# Mutations in a minibinder against a Halomonas phasin

The target is a phasin family protein from Halomonas.

Target sequence: MQDKMIENFNEQTRQLFEPMRKLNSLMLNNMEKLSQYQMESLKRYSQMGTERMRDASEVQDADSLRDFGTRQAEMMNELSQQMMADAKALSEMSLEFKAEMEKLFTEQAKAKAMGEATKQASAADSGEPAKSKSSRGGSSKS

Starting binder sequence: SRKELIKIVEKMIEDAVKDAEKTYKKIIKLKKKFDGDDEEEEEKILKSQIKLVKLLFFIASLKVIVSNLKSNN

Co-folded model of the target and the binder:
């Protein structure tokens, strides 16, 4: 039964390589998202810097220096708010990536457990003794 | 006067540069002490980094002001 053997090989191959494909896709998506965010932030900070330079070039006397100082305070408030928002956004991206990674590893653990149950059922059918389960903590920190 | 204004802005630059140096050194000290898990220390580092960026923008603007005052008649 050639079709059964091919189907079993394809399933075993999928179980081995599918988590690696998903992990690679998650890493690429996270890098793209982070890169795009950083590019937009750089553009925004460059625009703020250009505005400050334009305002600075208009200072000619004590009155215009005073006006520059007022707008400086406003722009520095906006800069501070933008930098805080950026830090929050980067933190949220990191947490989201972490959650997606945890979900992938949980699904892999489920697939492994289902594969073991299938092997036990197949072993009972063919008379192979089931091996005792060994639990081993993987210490992997991100 | 224009010469007096230049002196004022040059003093502002000098003071801002000193403050930026102090802020940079503070960031270095805080990062050396940071063990990665203290939210309060992480916030201190972030606020100091924001202050440093603000000072650098301010210094750059003041240098443009001095340059324009010196070259404009």
């Amino acid at each position: 039964m050639q079709d059964k053997m091919i189907e079993n090989f394809n399933e075993q191959t999928r179980q081995l390589f599918e988590p690696m494909r998903k992990l690679n896709s998650l890493m690429l998506n996270n890098m793209e998202k982070l890169s795009q965010y950083q590019m937009e932030s750089l553009k925004r900070y460059s625009q703020m810097g250009t505005e400050r330079m334009r305002d600075a070039s208009e200072v000619q006397d004590a009155d215009s220096l005073r006006d520059f100082g007022t707008r400086q305070a406003e722009m520095m408030n906006e800069l501070s708010q933008q930098m805080m928002a950026d830090a929050k956004a980067l933190s949220e991206m990191s947490l989201e990536f972490k959650a997606e990674m945890e979900k992938l590893f949980t699904e892999q653990a489920k697939a492994k457990a289902m594969g073991e149950a299938t092997k036990q059922a197949s072993a009972a059918d063919s008379g192979e003794p089931a091996k005792s389960k060994s639990s081993r903590g993987g210490s992997s920190k991100s | 006067s224009r010469k007096e204004l230049i002196k004022i802005v040059e003093k502002m630059i000098e003071d801002a540069v000193k403050d930026a140096e102090k802020t940079y050194k503070k960031i270095i000290k805080l990062k050396k002490k940071f063990d990665g898990d203290d939210e309060e220390e992480e916030e201190k580092i972030l606020k100091s980094q924001i202050k440093l960026v603000k000072l650098l923008f301010f210094i750059a603007s003041l240098k443009v002001i001095v340059s324009n005052l010196k070259s404009n008649n």

None of these binders has been made or assayed, so all structures and binding outcomes are predictions.

## 1. I65T

If the binder undergoes I65T, its complex with the target is predicted to form less readily. In the starting design, I65 on the second helix rests against target A56, V59 and F68. Threonine is shorter and brings a hydroxyl to this nonpolar patch, which probably makes it a poorer fit. The variant has no reliably modelled pose, and the starting design remains the running best.

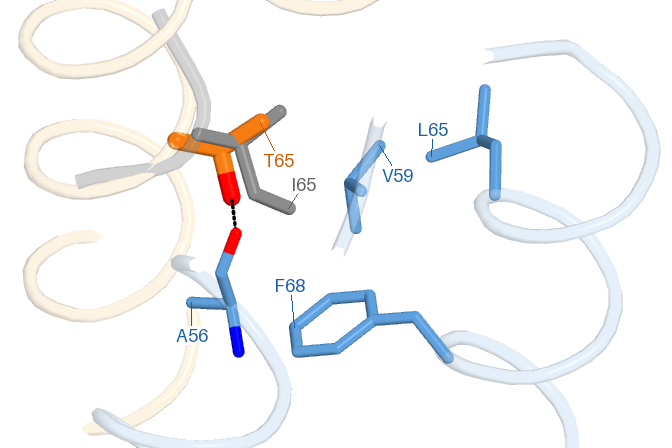
I65T beside target A56, V59, L65 and F68, with the old side chain in gray, the new one in orange and target residues in blue. Here and below, any dashes link polar atoms that lie close in one sampled model; a bond that most other predictions lack is treated as absent in the text.

## 2. I65R

Note on I65R: predicted binding drops sharply. Arginine is long and charged, and the side chains of target A56, V59 and F68 offer nothing to offset the cost of burying that charge. This explanation is an inference, since the variant cannot be placed with confidence. The binder keeps I65.

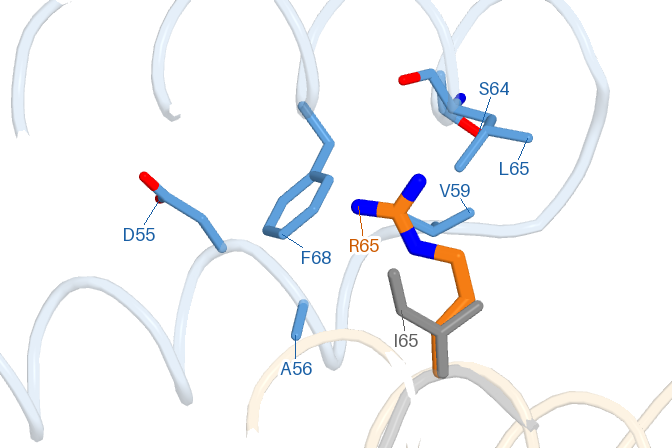
I65R laid onto the earlier design's pose, with target D55, A56, V59, S64, L65 and F68.

## 3. S61N

For S61N, the predicted binding verdict is unfavorable. Binder S61 sits one helical turn from I65 and also touches target F68. The larger polar amide of asparagine may be hard to accommodate beside the aromatic ring, although the new contacts are too uncertain to confirm this. Serine stays.

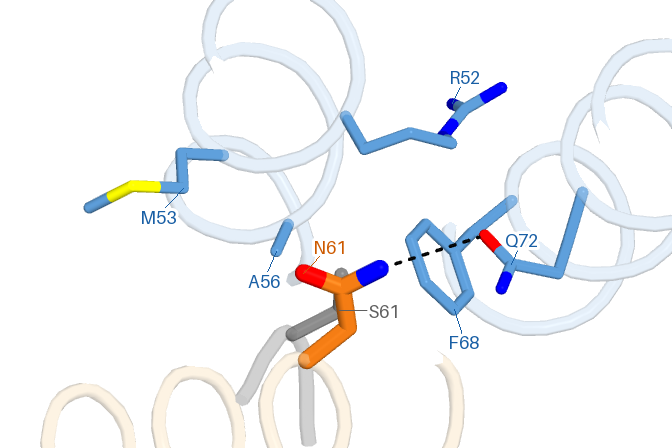
S61N with target R52, M53, A56, F68 and Q72.

## 4. V53L/L69W

With V53L/L69W, the complex is expected to form far less readily. Both positions lie on the binder's second helix, where V53 meets target M83 and L69 meets target Q60. Each mutation adds bulk at an existing contact and could crowd it. Without a dependable pose or either mutation alone, the loss cannot be assigned to one of them, and both are dropped.

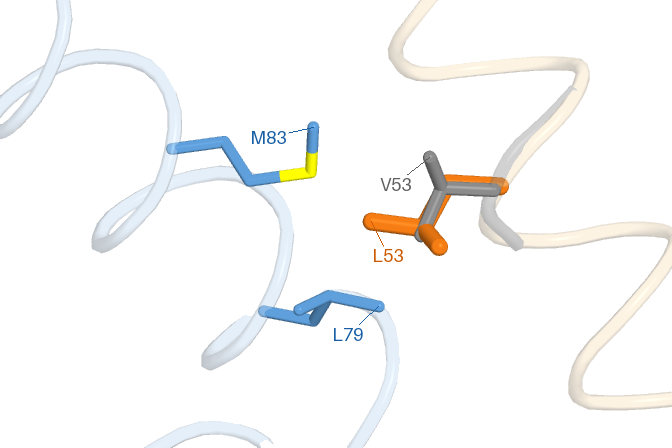
V53L laid onto the earlier design's pose, with target L79 and M83.

## 5. F58I

Note on F58I: computed binding stays about the same. Binder F58, on the second helix, leans on target Q72, and isoleucine preserves that contact. The aromatic ring therefore seems dispensable when another hydrophobic side chain takes its place. The running best retains F58.

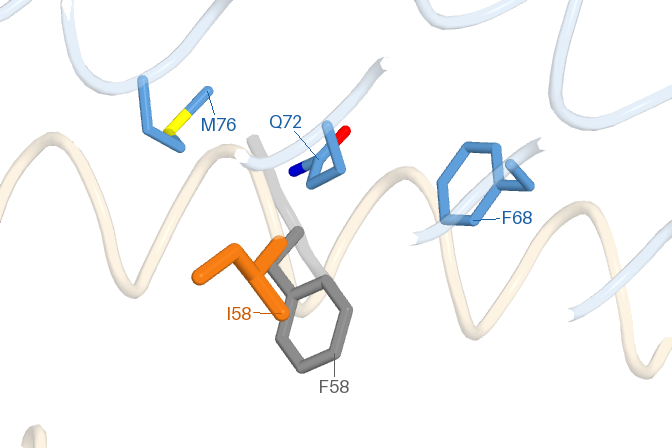
F58I with target F68, Q72 and M76.

## 6. I65V

Looking at I65V, the predicted binding verdict is strongly unfavorable. Valine retains the branching and nonpolar character of isoleucine but has one carbon fewer to reach target A56, V59 and F68. No trustworthy pose emerges, which suggests that hydrophobicity alone is insufficient here. The contacts do not explain why valine fares worse than the similarly sized threonine. The mutation is discarded.

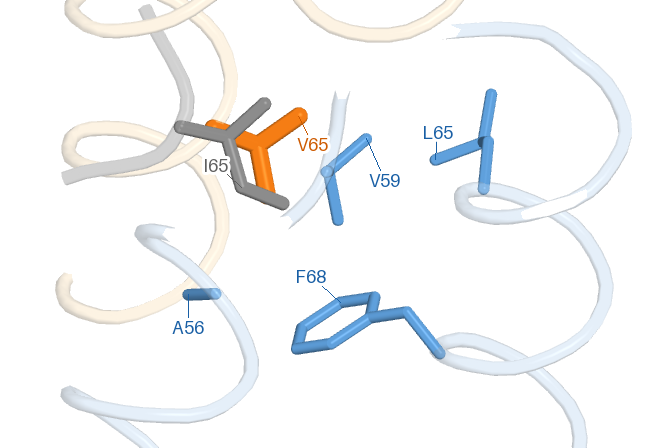
I65V with target A56, V59, L65 and F68.

## 7. L46I/L62I

If the binder takes on L46I/L62I, the complex is predicted to form less readily. On its second helix, L46 lies against target M84 and A87, while L62 only grazes target F68. Both mutations move a side-chain branch closer to the backbone, which may disturb packing or make the helix less stable. The resulting pose is uncertain, the two effects cannot be separated, and neither mutation is kept.

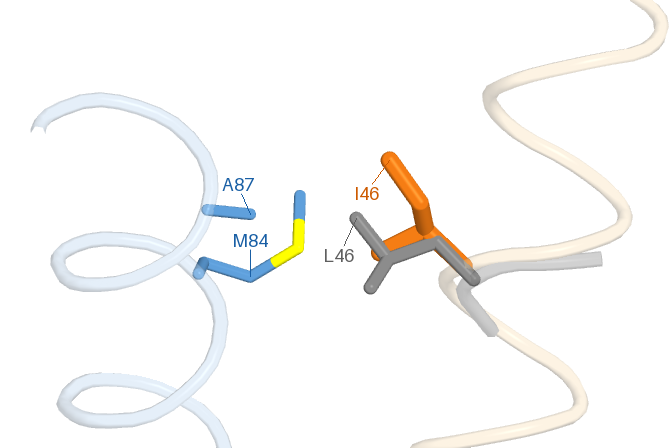
L46I with target M84 and A87.

## 8. Q49M

Note on Q49M: modelled binding is essentially unchanged. Binder Q49, on the second helix, brushes target M83, whereas methionine makes no lasting contact with the target. Binder L46 also loses its contact with target M84, apparently at little cost. The running best keeps Q49.

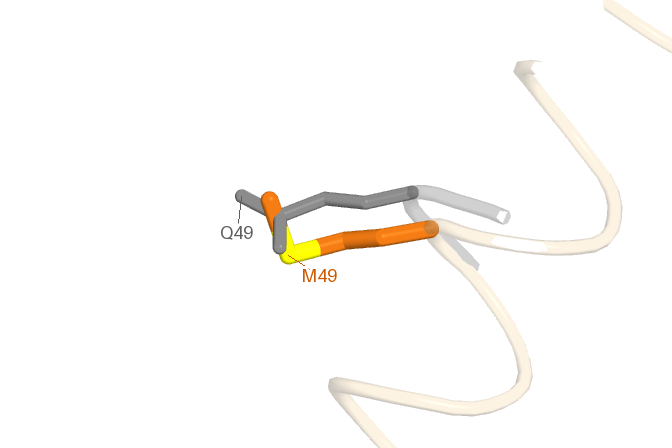
Q49M, with no target residue near enough to draw.

## 9. I65L

For I65L, the computed binding verdict is strongly unfavorable. Leucine matches isoleucine in size but branches differently, and the variant has no well-defined pose. Together with the threonine, arginine and valine variants, this suggests that the patch formed by target A56, V59 and F68 selects for the particular shape of isoleucine. The starting design is still the running best.

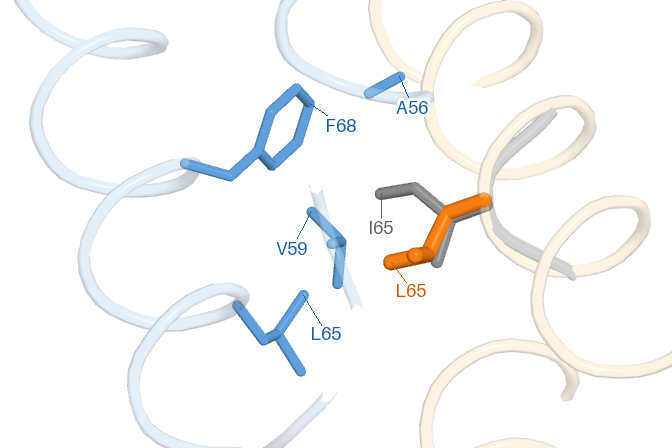
I65L laid onto the earlier design's pose, with target A56, V59, L65 and F68.

## 10. A60P

If the binder undergoes A60P, the complex is predicted to form more readily. Binder A60 scarcely reaches target M53, whereas proline settles against it. Elsewhere, binder V53 gains target L79, and binder F57 gains target M48 and G49 while leaving M76. Binder L46 loses target M84.

Proline lacks a backbone amide hydrogen and often bends a helix. Here it may shift the second helix into a better fit while its ring adds nonpolar contact. This variant becomes the running best.

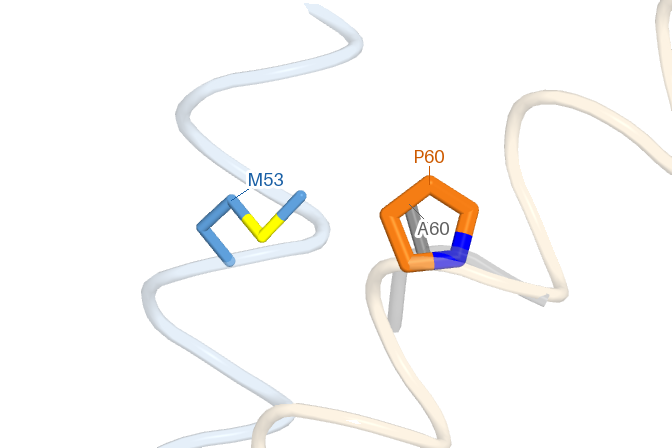
A60P with target M53.

## 11. S67A

Note on S67A: predicted binding holds roughly level. Neither serine nor alanine at this second-helix position engages the target consistently. A contact appears between L5, on the binder's first helix, and target A62, but brings no clear benefit. S67A is not carried forward.

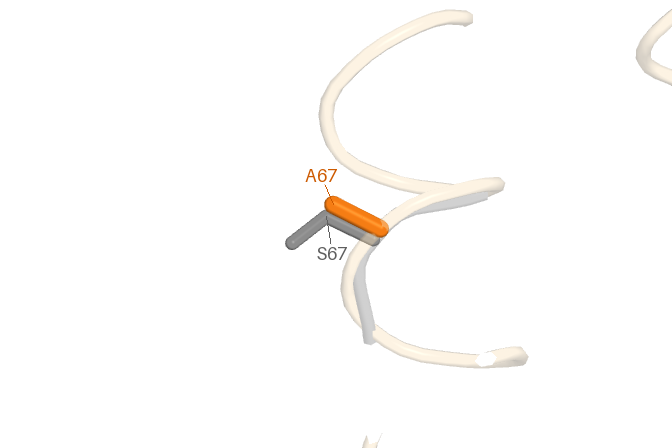
S67A, with no target residue within drawing range.

## 12. Q49K

Looking at Q49K, the predicted binding verdict is favorable. Lysine, like the glutamine it replaces, only skims target M83, so the contacts do not explain the gain. A longer-range effect of the positive charge is one possibility. Q49K joins A60P in the running best.

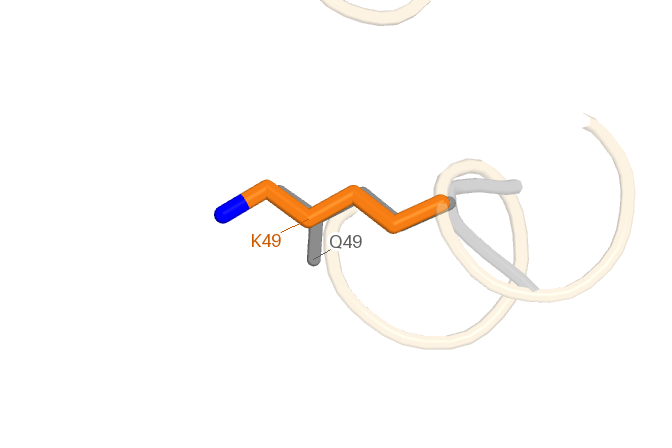
Q49K, with no target residue close enough to show.

## 13. F58W/S61D

With F58W/S61D, the complex is expected to form much less readily. Binder W58 keeps the contact with target Q72 and adds F68, while binder D61 keeps target F68 and adds R52. However, binder V53 loses target L79, and binder F57 loses target M48.

The bulky indole may displace the helix, or the carboxylate may be costly to bury beside target F68 despite the nearby arginine. Neither mutation is examined alone, and both are rejected.

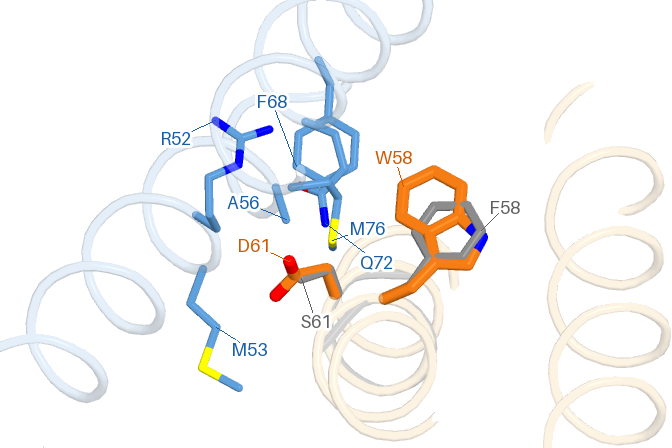
F58W/S61D with target R52, M53, A56, F68, Q72 and M76.

## 14. Y24K

Note on Y24K: predicted binding goes up. Position 24 lies on the binder's first helix, and neither side chain makes sustained contact with the target, leaving the gain unexplained by contacts. Lysine favors helices more than tyrosine does and might help through the binder's own fold or charge. The running best now carries Y24K/Q49K/A60P.

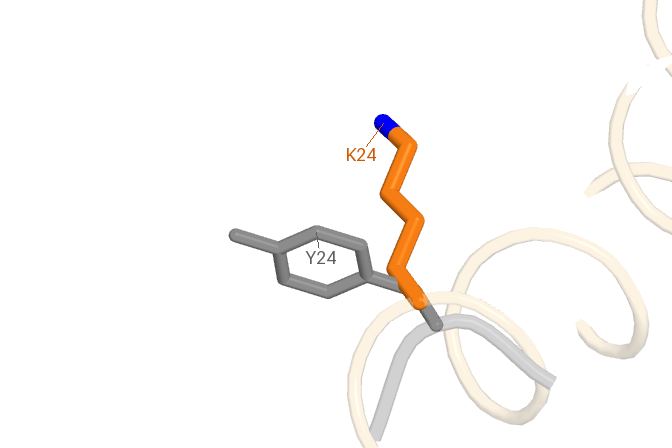
Y24K, with no target residue near enough to appear.

## 15. F58Y

For F58Y, the modelled binding verdict is neutral. Tyrosine rests on target Q72 as phenylalanine does, and its hydroxyl brings no evident advantage. As with F58I, this contact appears to tolerate some variation. The running best is unchanged.

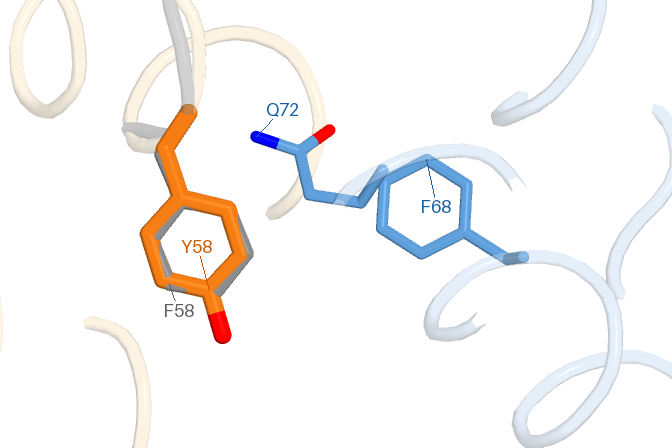
F58Y with target F68 and Q72.

## 16. K54G/F58L

If the binder undergoes K54G/F58L, the complex is predicted to form more readily. In the running best, K54 on the second helix lies against target M76 and hydrogen-bonds to target S80. Glycine gives up these interactions and only lightly touches target Q72, M76 and L79. Binder L58 retains target Q72 and adds F68. Binder L46 and I50 both gain target M84, and binder F57 gains target M75.

The smaller side chains may let the helix seat more closely, outweighing the lost hydrogen bond. Neither mutation can be credited separately, and both are carried forward.

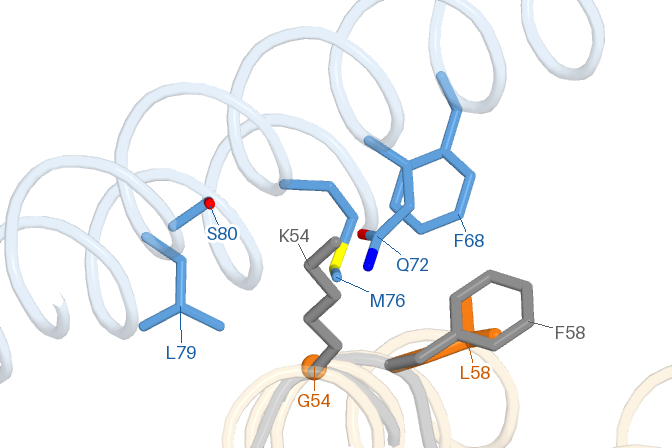
K54G/F58L with target F68, Q72, M76, L79 and S80.

## Final design and target preferences

The best design overall is Y24K/Q49K/K54G/F58L/A60P. Its predicted binding is far better than that of the starting design, and its interface is modelled with confidence.

Final binder sequence: SRKELIKIVEKMIEDAVKDAEKTKKKIIKLKKKFDGDDEEEEEKILKSKIKLVGLLFLIPSLKVIVSNLKSNN

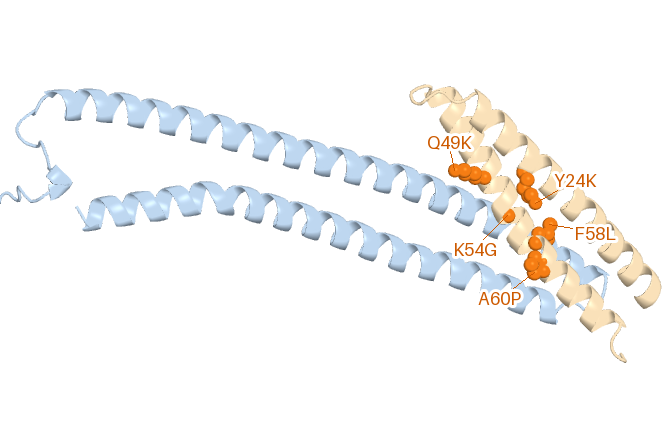
The final complex, with the target in pale blue, the binder in pale orange and side chains that differ from the start as orange spheres.

The predictions favor a largely hydrophobic face along the binder's second helix. Aliphatic L46, I50 and V53 together cover target L79, S80, M83 and M84, while the binder's aromatic F57 reaches target Y45, M48, G49, M75 and L79. Farther along, binder V64 and I65 cover the patch of target A56, V59 and F68, and binder L69 meets target Q60. From the first helix, L5 and V9 contact target L65, with L5 also touching target D61.

Among the side chains tried, the predictions favor isoleucine at binder position 65, a small serine at 61 and proline at 60, against target M53. Binder position 58 tolerates phenylalanine, isoleucine or tyrosine, and leucine there is favored in combination with glycine at 54. Lysines at 24 and 49 improve predicted binding without substantial target contact. The predictions argue against shortening, reshaping or adding polarity to binder I65, against asparagine at 61, and against the pairs V53L/L69W, L46I/L62I and F58W/S61D.